# Refining a minibinder against a creatininase family protein

The target, a creatininase family protein from Amycolatopsis alkalitolerans: MLALSFAEVAERLGERDQDTVLVALGSTEKHGAHIPLGTDSYVTMEVVKRAAKAADVLYSPLVPFGYSPHHMGRHLEGAGTITLRAETYRRVMSDIAHSLIFHGFKRIIFVSHHGSNTKPICSGAPSGGACCISRCSWRSSA

The starting 64-residue binder: SDEFKKELKEQAKYYEKKIEKVKDKDPDLAQFLKIILLAIKIIYKMVDEFGDIEFSLFFYYFNN

Predicted starting complex, target first:
Amino acid sequence: MLALSFAEVAERLGERDQDTVLVALGSTEKHGAHIPLGTDSYVTMEVVKRAAKAADVLYSPLVPFGYSPHHMGRHLEGAGTITLRAETYRRVMSDIAHSLIFHGFKRIIFVSHHGSNTKPICSGAPSGGACCISRCSWRSSA
Amino acid sequence: SDEFKKELKEQAKYYEKKIEKVKDKDPDLAQFLKIILLAIKIIYKMVDEFGDIEFSLFFYYFNN
């Protein structure tokens, strides 16, 4: 999506099957001492790129910050970890979704690494679960 | 992990069955679910490439 102009996105949205977008939900969080903070973000982007290419649908820029409270640790134990509060993270996702919906994306697939991000979005949902935004009609596929 | 790959196979079967149930009644939903299924299959293959990775999909489908 970042390589496209607004006019190119609008043209894709004019096609029936092109109102779908994949959203890459990453994180910046501590792992082992020789594992980069962005490891989950790199893998998430690769999943999104491969899926978007195979399905001929658009994908969003990476969302590089998530809900990573358990990775903070004590001072310097999680150095470089960036966490959003759970309510803040839900609001960020809601704003992303509402922006996309406003311009005509009717089908949004959030792709997240499995981790702490899951709980603030959909409590208790299985892998591949569905969430509803309170302002939108939704067919749950649970 | 092998547990995650088993879960992905179970999820793939679930969506295959759901697609068959809705394809004649709601072809737009069926098309969307095919994209979900495709993502699951890609993640399955990537577990071998990236090793110990796990993913969740969250999706919205709007019927305006």
């Amino acid at each position: 999506m970042l390589a496209l102009s607004f006019a190119e996105v609008a043209e894709r949205l004019g096609e029936r099957d092109q109102d779908t977008v994949l959203v890459a939900l990453g994180s910046t969080e501590k792992h082992g001492a020789h594992i980069p903070l962005g490891t989950d973000s790199y893998v998430t982007m690769e999943v999104v790129k491969r899926a978007a290419k195979a399905a001929d649908v658009l994908y969003s820029p990476l969302v590089p910050f998530g809900y990573s409270p358990h990775h903070m640790g004590r001072h310097l134990e999680g150095a470089g970890t960036i966490t959003l509060r759970a309510e803040t993270y839900r609001r960020v996702m809601s704003d992303i979704a509402h922006s996309l919906i406003f311009h005509g994306f009717k089908r949004i697939i959030f792709v997240s690494h499995h981790g702490s991000n899951t709980k603030p979005i959909c409590s208790g949902a299985p892998s591949g679960g569905a969430c509803c935004i309170s302002r939108c009609s939704w067919r749950s596929s649970a | 992990s092998d547990e995650f790959k088993k879960e992905l196979k179970e999820q793939a079967k679930y969506y295959e069955k759901k697609i068959e149930k809705v394809k004649d009644k709601d072809p737009d939903l069926a098309q969307f679910l095919k994209i979900i299924l495709l993502a699951i299959k890609i993640i399955y293959k990537m577990v071998d490439e990236f090793g110990d990775i796990e993913f969740s999909l969250f999706f919205y489908y709007f019927n305006n």

The site combines a target helix bearing Val43, Val47 and Arg50 with a largely hydrophobic target strand running from Arg107 to His113. The binder's second helix lies against both, while its strand pairs with the target's through backbone hydrogen bonds. All structures and effects on binding here are computed, not measured.

## 1. What do M46V, F58Y and Y60I do?

Together they are predicted to be beneficial, and the variant becomes the running best. In the binder's second helix, the shorter Val46 keeps target Val47 but leaves Glu46 and Arg50. On the binder's strand, Tyr58 adds a hydrogen bond to target Thr118, and Ile60, a branched residue suited to strands, trades target Ile133 for Ile108. Any of the three could be responsible.

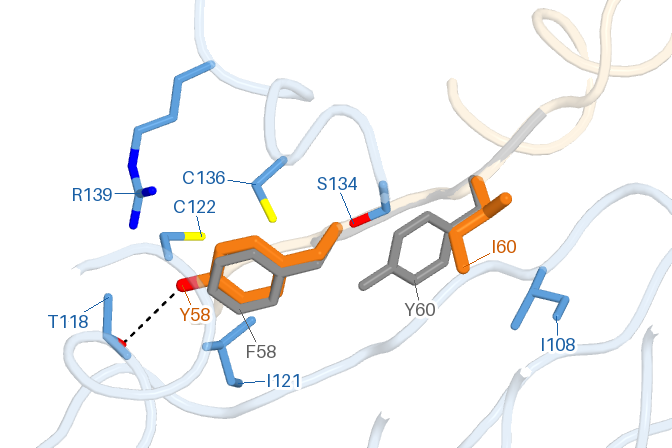
F58Y and Y60I near target Ile108 and Thr118, with old side chains gray, new ones orange and target residues blue. Dashes in these pictures mark polar contacts in a single prediction; some don't hold up in repeat predictions, and the text doesn't count them.

## 2. How do Q11I, F32V, E54H and F59K fare?

They are predicted to be strongly deleterious, leaving no reliable placement for the binder. Its Phe32 and Phe59 both cover target Ile109 in the running best, so shrinking one and charging the other plausibly spoils a hydrophobic cluster.

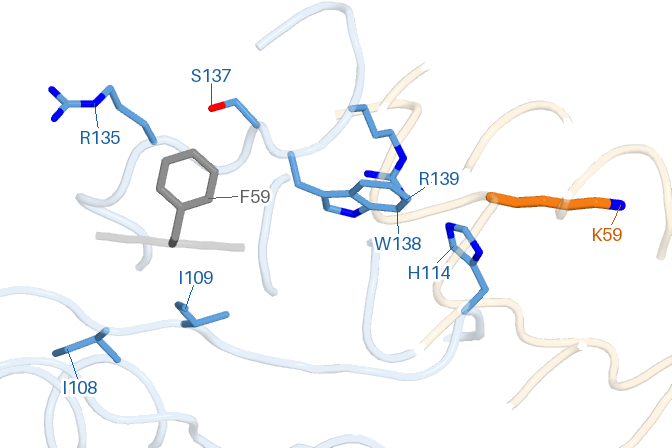
F59K laid onto the earlier pose, near target Ile108 and Ile109.

## 3. What follows from Q31R and K45E?

The pair is predicted to be beneficial and is carried forward. In the binder's second helix, Gln31 only grazes target Asp17, whereas Arg31 forms a salt bridge with it. Binder Glu45 brushes target Arg50, where lysine has no lasting contact. Better charge matching may contribute at either position.

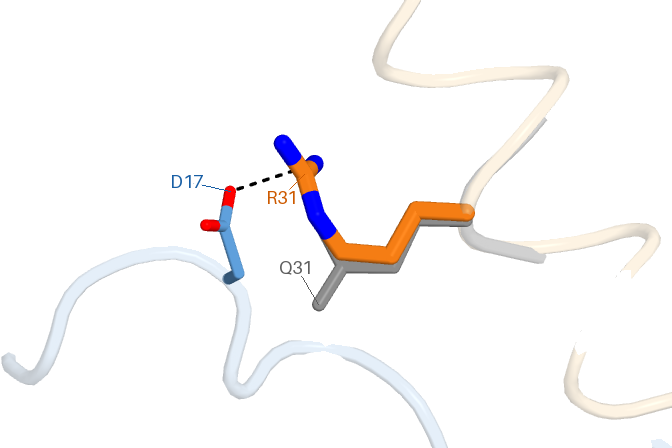
Q31R beside target Asp17.

## 4. What about L38A, E45W, F50M and F59V?

The prediction is strongly deleterious, with no dependable binding arrangement. In the running best, binder Leu38 meets target Ala54 and Ala55, binder Phe50 meets target Val43, and binder Phe59 meets target Ile109. Smaller side chains may underfill these nonpolar patches.

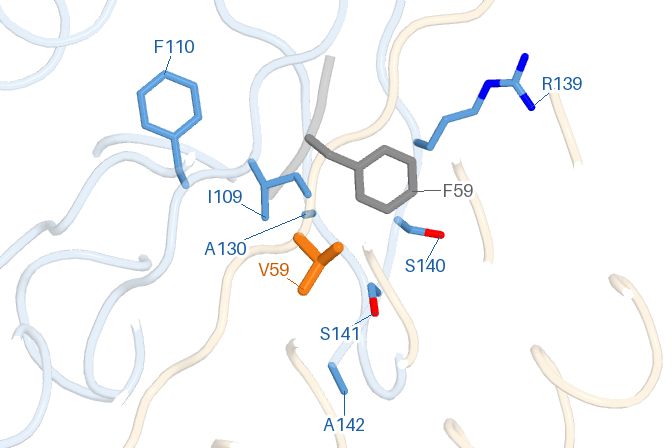
F59V overlaid on the earlier pose, near target Ile109 and Phe110.

## 5. What happens with Q11M, F55R, Y58A and Y61F?

This set is predicted to be strongly deleterious, and the binder cannot be placed with confidence. Arginine puts a charge where binder Phe55 nestles against target Val43, Thr44 and Val47. Also gone are the ring against target Phe110 and the hydroxyl available to target Arg107. Each loss could matter.

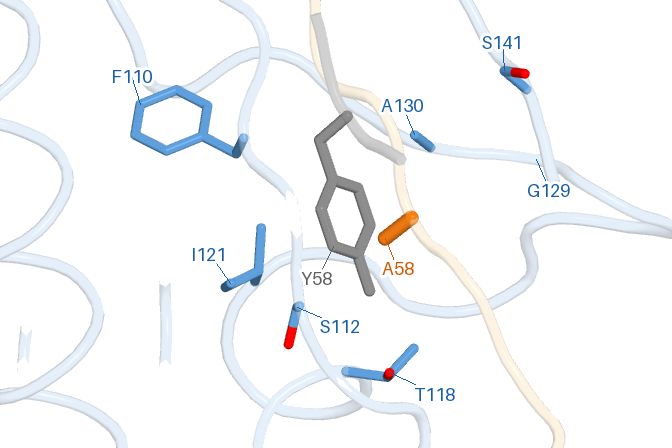
Y58A superposed on the earlier pose, near target Phe110 and Thr118.

## 6. What is the effect of I35S and F59W?

A strongly deleterious effect is predicted, and the binder shifts. Its helical Ile35 rests on target Thr20, Ala55 and Ile109, a surface that small, polar serine scarcely reaches. Binder Trp59 still meets target Ile109, though its bulk may contribute to the movement.

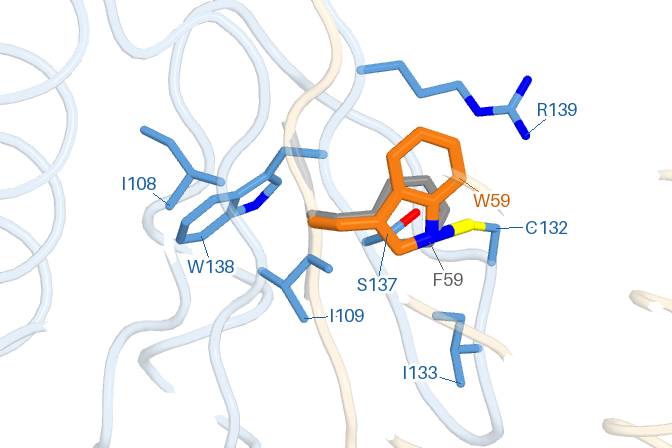
F59W near target Ile109 and Ser137.

## 7. How do L8P, E49R, Y58A and F59E perform?

They are predicted to be strongly deleterious, and no convincing complex emerges. E49R turns a salt bridge with target Arg50 into likely repulsion, while F59E brings charge to hydrophobic target Ile109. Proline may also disrupt the binder's first helix.

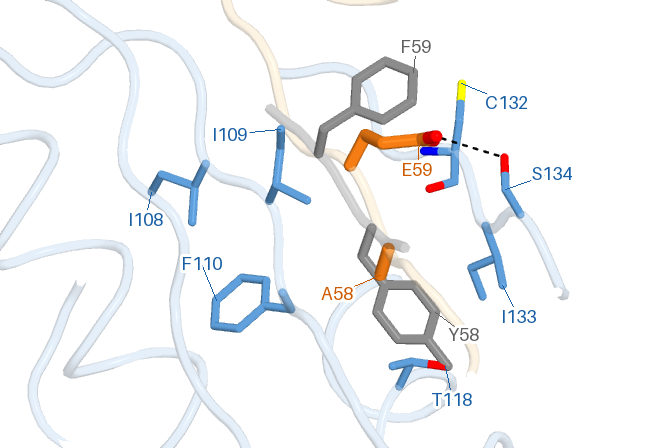
Y58A and F59E with target Ile109, Phe110 and Thr118.

## 8. What does K18M do alone?

This replacement is predicted to be beneficial and joins the running best. Neither side chain, in the binder's first helix, holds a contact with the target. Elsewhere, binder Phe62 and Asn64 gain hydrogen bonds to target Arg107, but the contacts do not explain how.

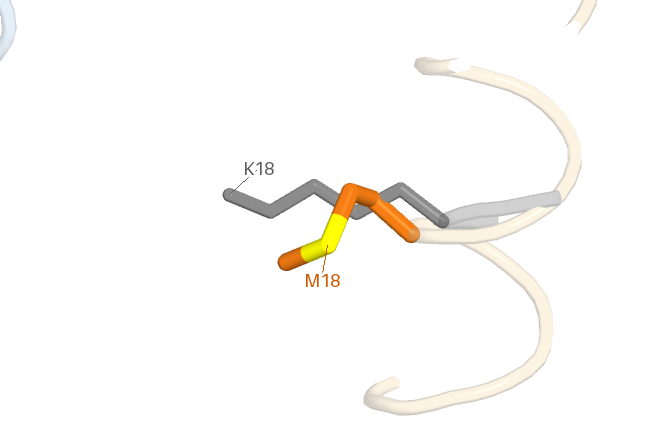
K18M, with no target residue near enough to draw.

## 9. What comes of F32M, F50M, I53L and Y58F?

The combination is predicted to be strongly deleterious. Both methionines retain their partners, but the binder moves: its loop residue 53 leaves target Val43 and His113, and its residue 58 switches backbone pairing from target Phe110 to Ser112. This suggests a less favorable strand alignment.

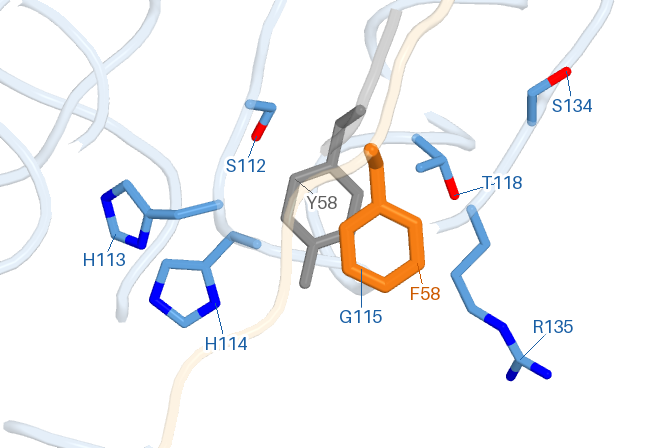
Y58F near target Ser112 and His114, with the old binder laid onto the new pose.

## 10. What about E45D, F50Y and L57Y?

These are predicted to be strongly deleterious, leaving the binder's position uncertain. Its strand residue Leu57 sits against target Val111 in the running best, where a larger, more polar tyrosine may fit poorly. The two helix replacements could also contribute.

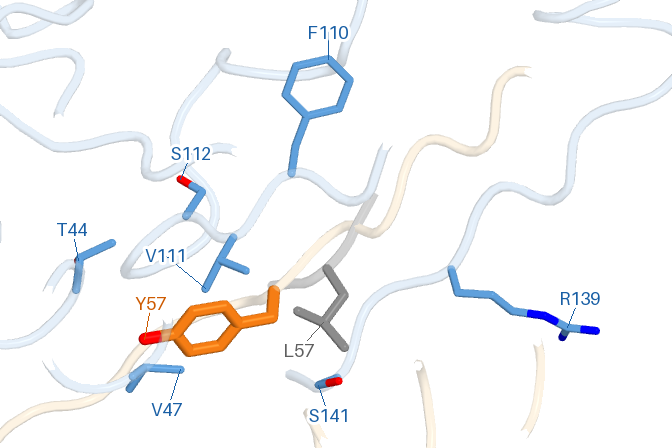
L57Y laid onto the earlier pose, near target Val47 and Val111.

## 11. How do I43M and F59L fare?

Their predicted effect is strongly deleterious. Binder Met43 keeps target Val47, and binder Leu59 keeps target Ile109 but loses Ser137. Binder Ile36 and Ile60 also lose packing on the target strand, suggesting a wider loosening.

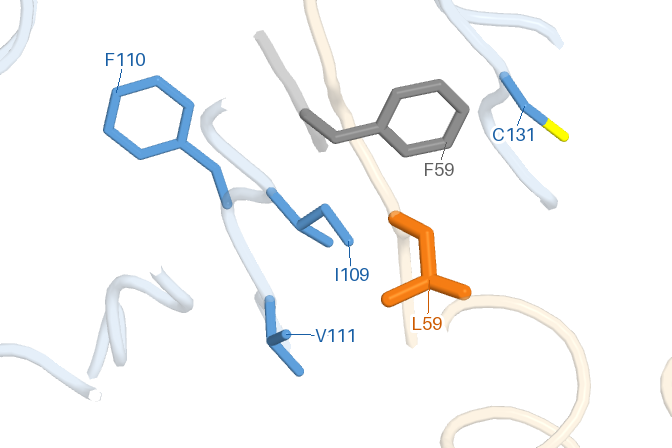
F59L near target Ile109 and Val111, with the old binder overlaid on the new pose.

## 12. What do Y58H and Y61F change?

The pair is predicted to be strongly deleterious. Binder His58 preserves the backbone pairing, but its side chain meets target Pro120 instead of Phe110. Lacking a hydroxyl, binder Phe61 loses the hydrogen bond to target Arg107, and binder residues 62 and 64 lose theirs too. Either replacement may be costly.

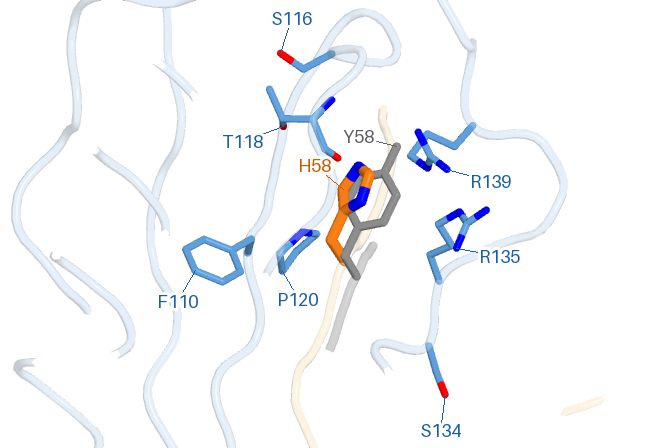
Y58H near target Phe110 and Pro120.

## 13. What happens with F59V and F62V?

A strongly deleterious result is predicted. Binder Val59 no longer reaches target Ile109. In the binder's terminal loop, Val62 retains target Ile101 and Lys106 but loses Cys131 and Arg107. Valine may be too short to substitute for one or both rings.

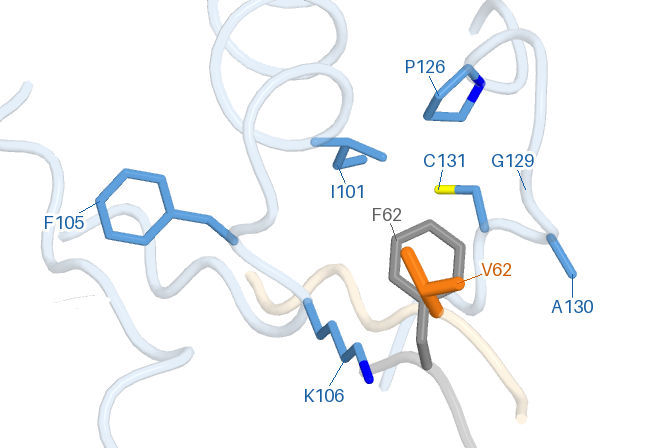
F62V near target Ile101, Lys106 and Cys131.

## 14. What does F59L do alone?

It is predicted to be deleterious, though less so than alongside I43M. Binder Leu59 still touches target Ile109 and adds a backbone hydrogen bond to target Ile133, yet binder Ile36, Ile60 and Tyr61 each lose a contact. The phenyl ring's shape apparently supports the surrounding interface.

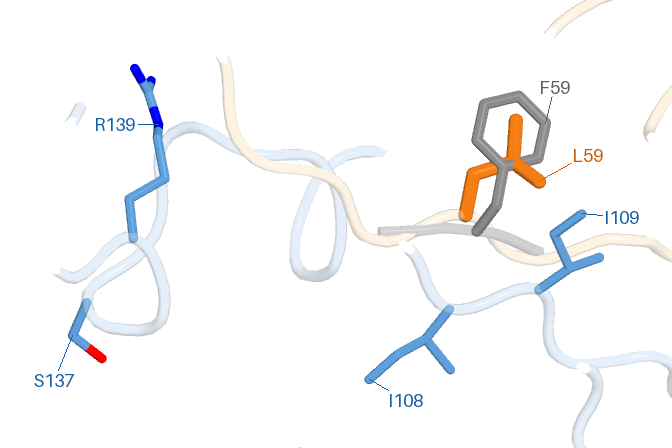
F59L beside target Ile109 and Ser137.

## 15. What follows from Y14V and E54K?

They are predicted to be about neutral and are not kept. Binder position 14 stays off the interface. Despite a shift, binder loop residue 54 keeps its hydrogen bond to target His114; that bond uses the backbone, which may explain why charge reversal is tolerated.

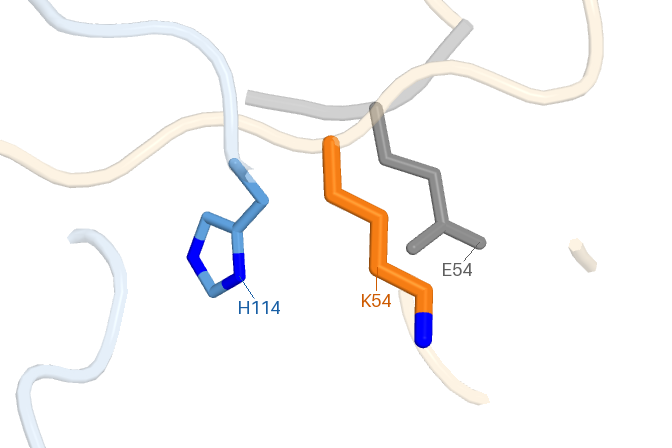
E54K beside target His114.

## 16. How do I53F and F55E perform?

The prediction is strongly deleterious, and the binder repositions. Its Phe53 still meets target Val43, but its Glu55 keeps only target His113, losing Val43, Thr44, Val47 and Ser112. A carboxylate probably suits this largely nonpolar patch poorly.

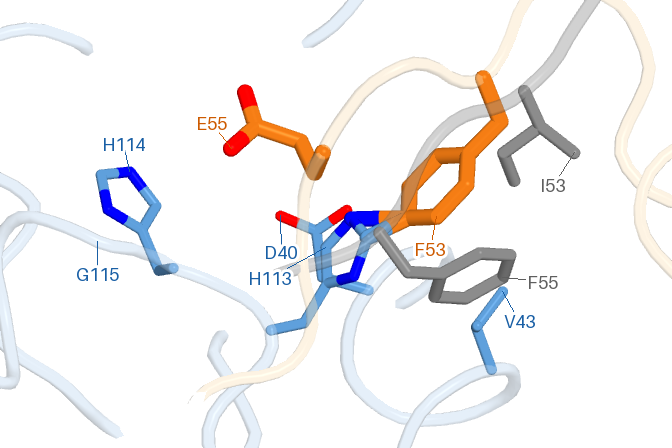
F55E and I53F near target Val43 and His113, with the old binder laid onto the new pose.

## 17. What comes of I36V, I43M, F50Y and F62Q?

The set is predicted to be beneficial, and all four enter the running best. The binder shifts, with its Met43 moving from target Val47 to Val111 and its Leu57 from target Val111 to Ile109. Binder Val36 and Tyr50 keep their partners, while binder Gln62 gives up target Ile101 and Cys131 but preserves its backbone hydrogen bonds. I43M and F50Y also occur in losing variants, so their value may depend on their companions.

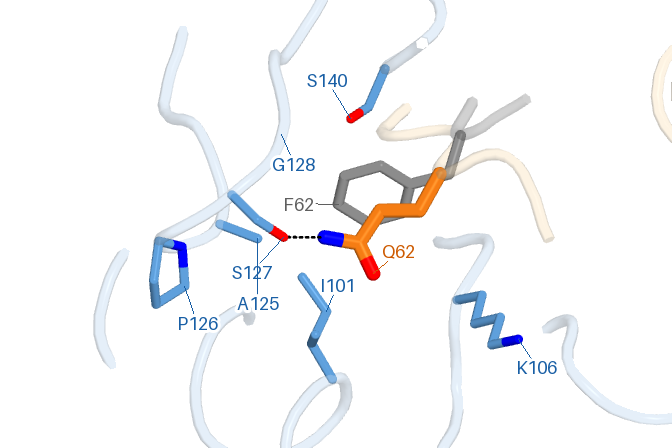
F62Q near target Ile101 and Lys106.

## 18. What does I42S do?

It is predicted to be roughly neutral, so the running best stands. In the binder's second helix, serine loses isoleucine's packing against target Arg50 but keeps Val47 and Ala51. Its new hydrogen bond to the target Ala51 backbone, and a salt bridge from binder Glu45 to target Arg50, may compensate.

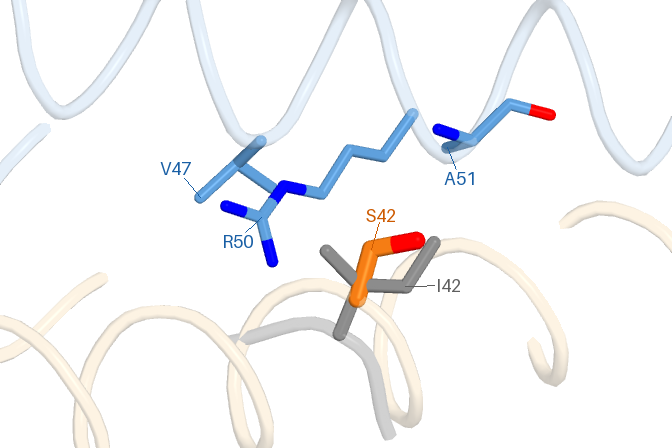
I42S among target Val47, Arg50 and Ala51.

## What this target wants from a binder

The overall best is variant 17: SDEFKKELKEQAKYYEKMIEKVKDKDPDLARFLKIVLLAIKIMYEVVDEYGDIEFSLYFIYQNN

It carries K18M, Q31R, I36V, I43M, K45E, M46V, F50Y, F58Y, Y60I and F62Q. Its interface is confidently modelled, and its predicted binding is far better than the starting design's.

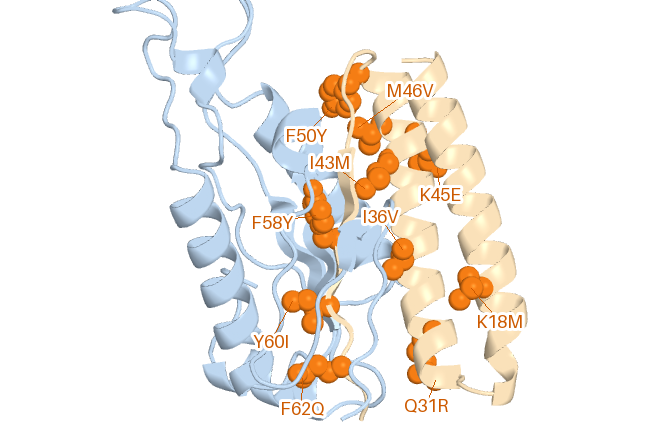
The final complex, with the target pale blue, the binder pale orange and side chains differing from the start as orange spheres.

The predictions favor a binder strand whose residues 56, 58 and 60 pair with target Ser112, Phe110 and Ile108. The clearest side-chain preference is binder Phe59 over target Ile109: every variant replacing it fares worse, even with leucine alone. Combined replacements also point to binder Phe55 against the target helix, binder Tyr58 on target Phe110, and binder Tyr61 hydrogen bonding to target Arg107.

On the binder's second helix, the predictions favor nonpolar residues at 32, 35 and 38, with Arg31 opposite target Asp17 and glutamates near target Arg50, although none is tested alone. Binder positions 42, 54 and 62 appear more tolerant. The predictions argue against charge at binder positions 55 and 59, trimming the rings at 58 and 59, and combinations that slide the strand out of alignment.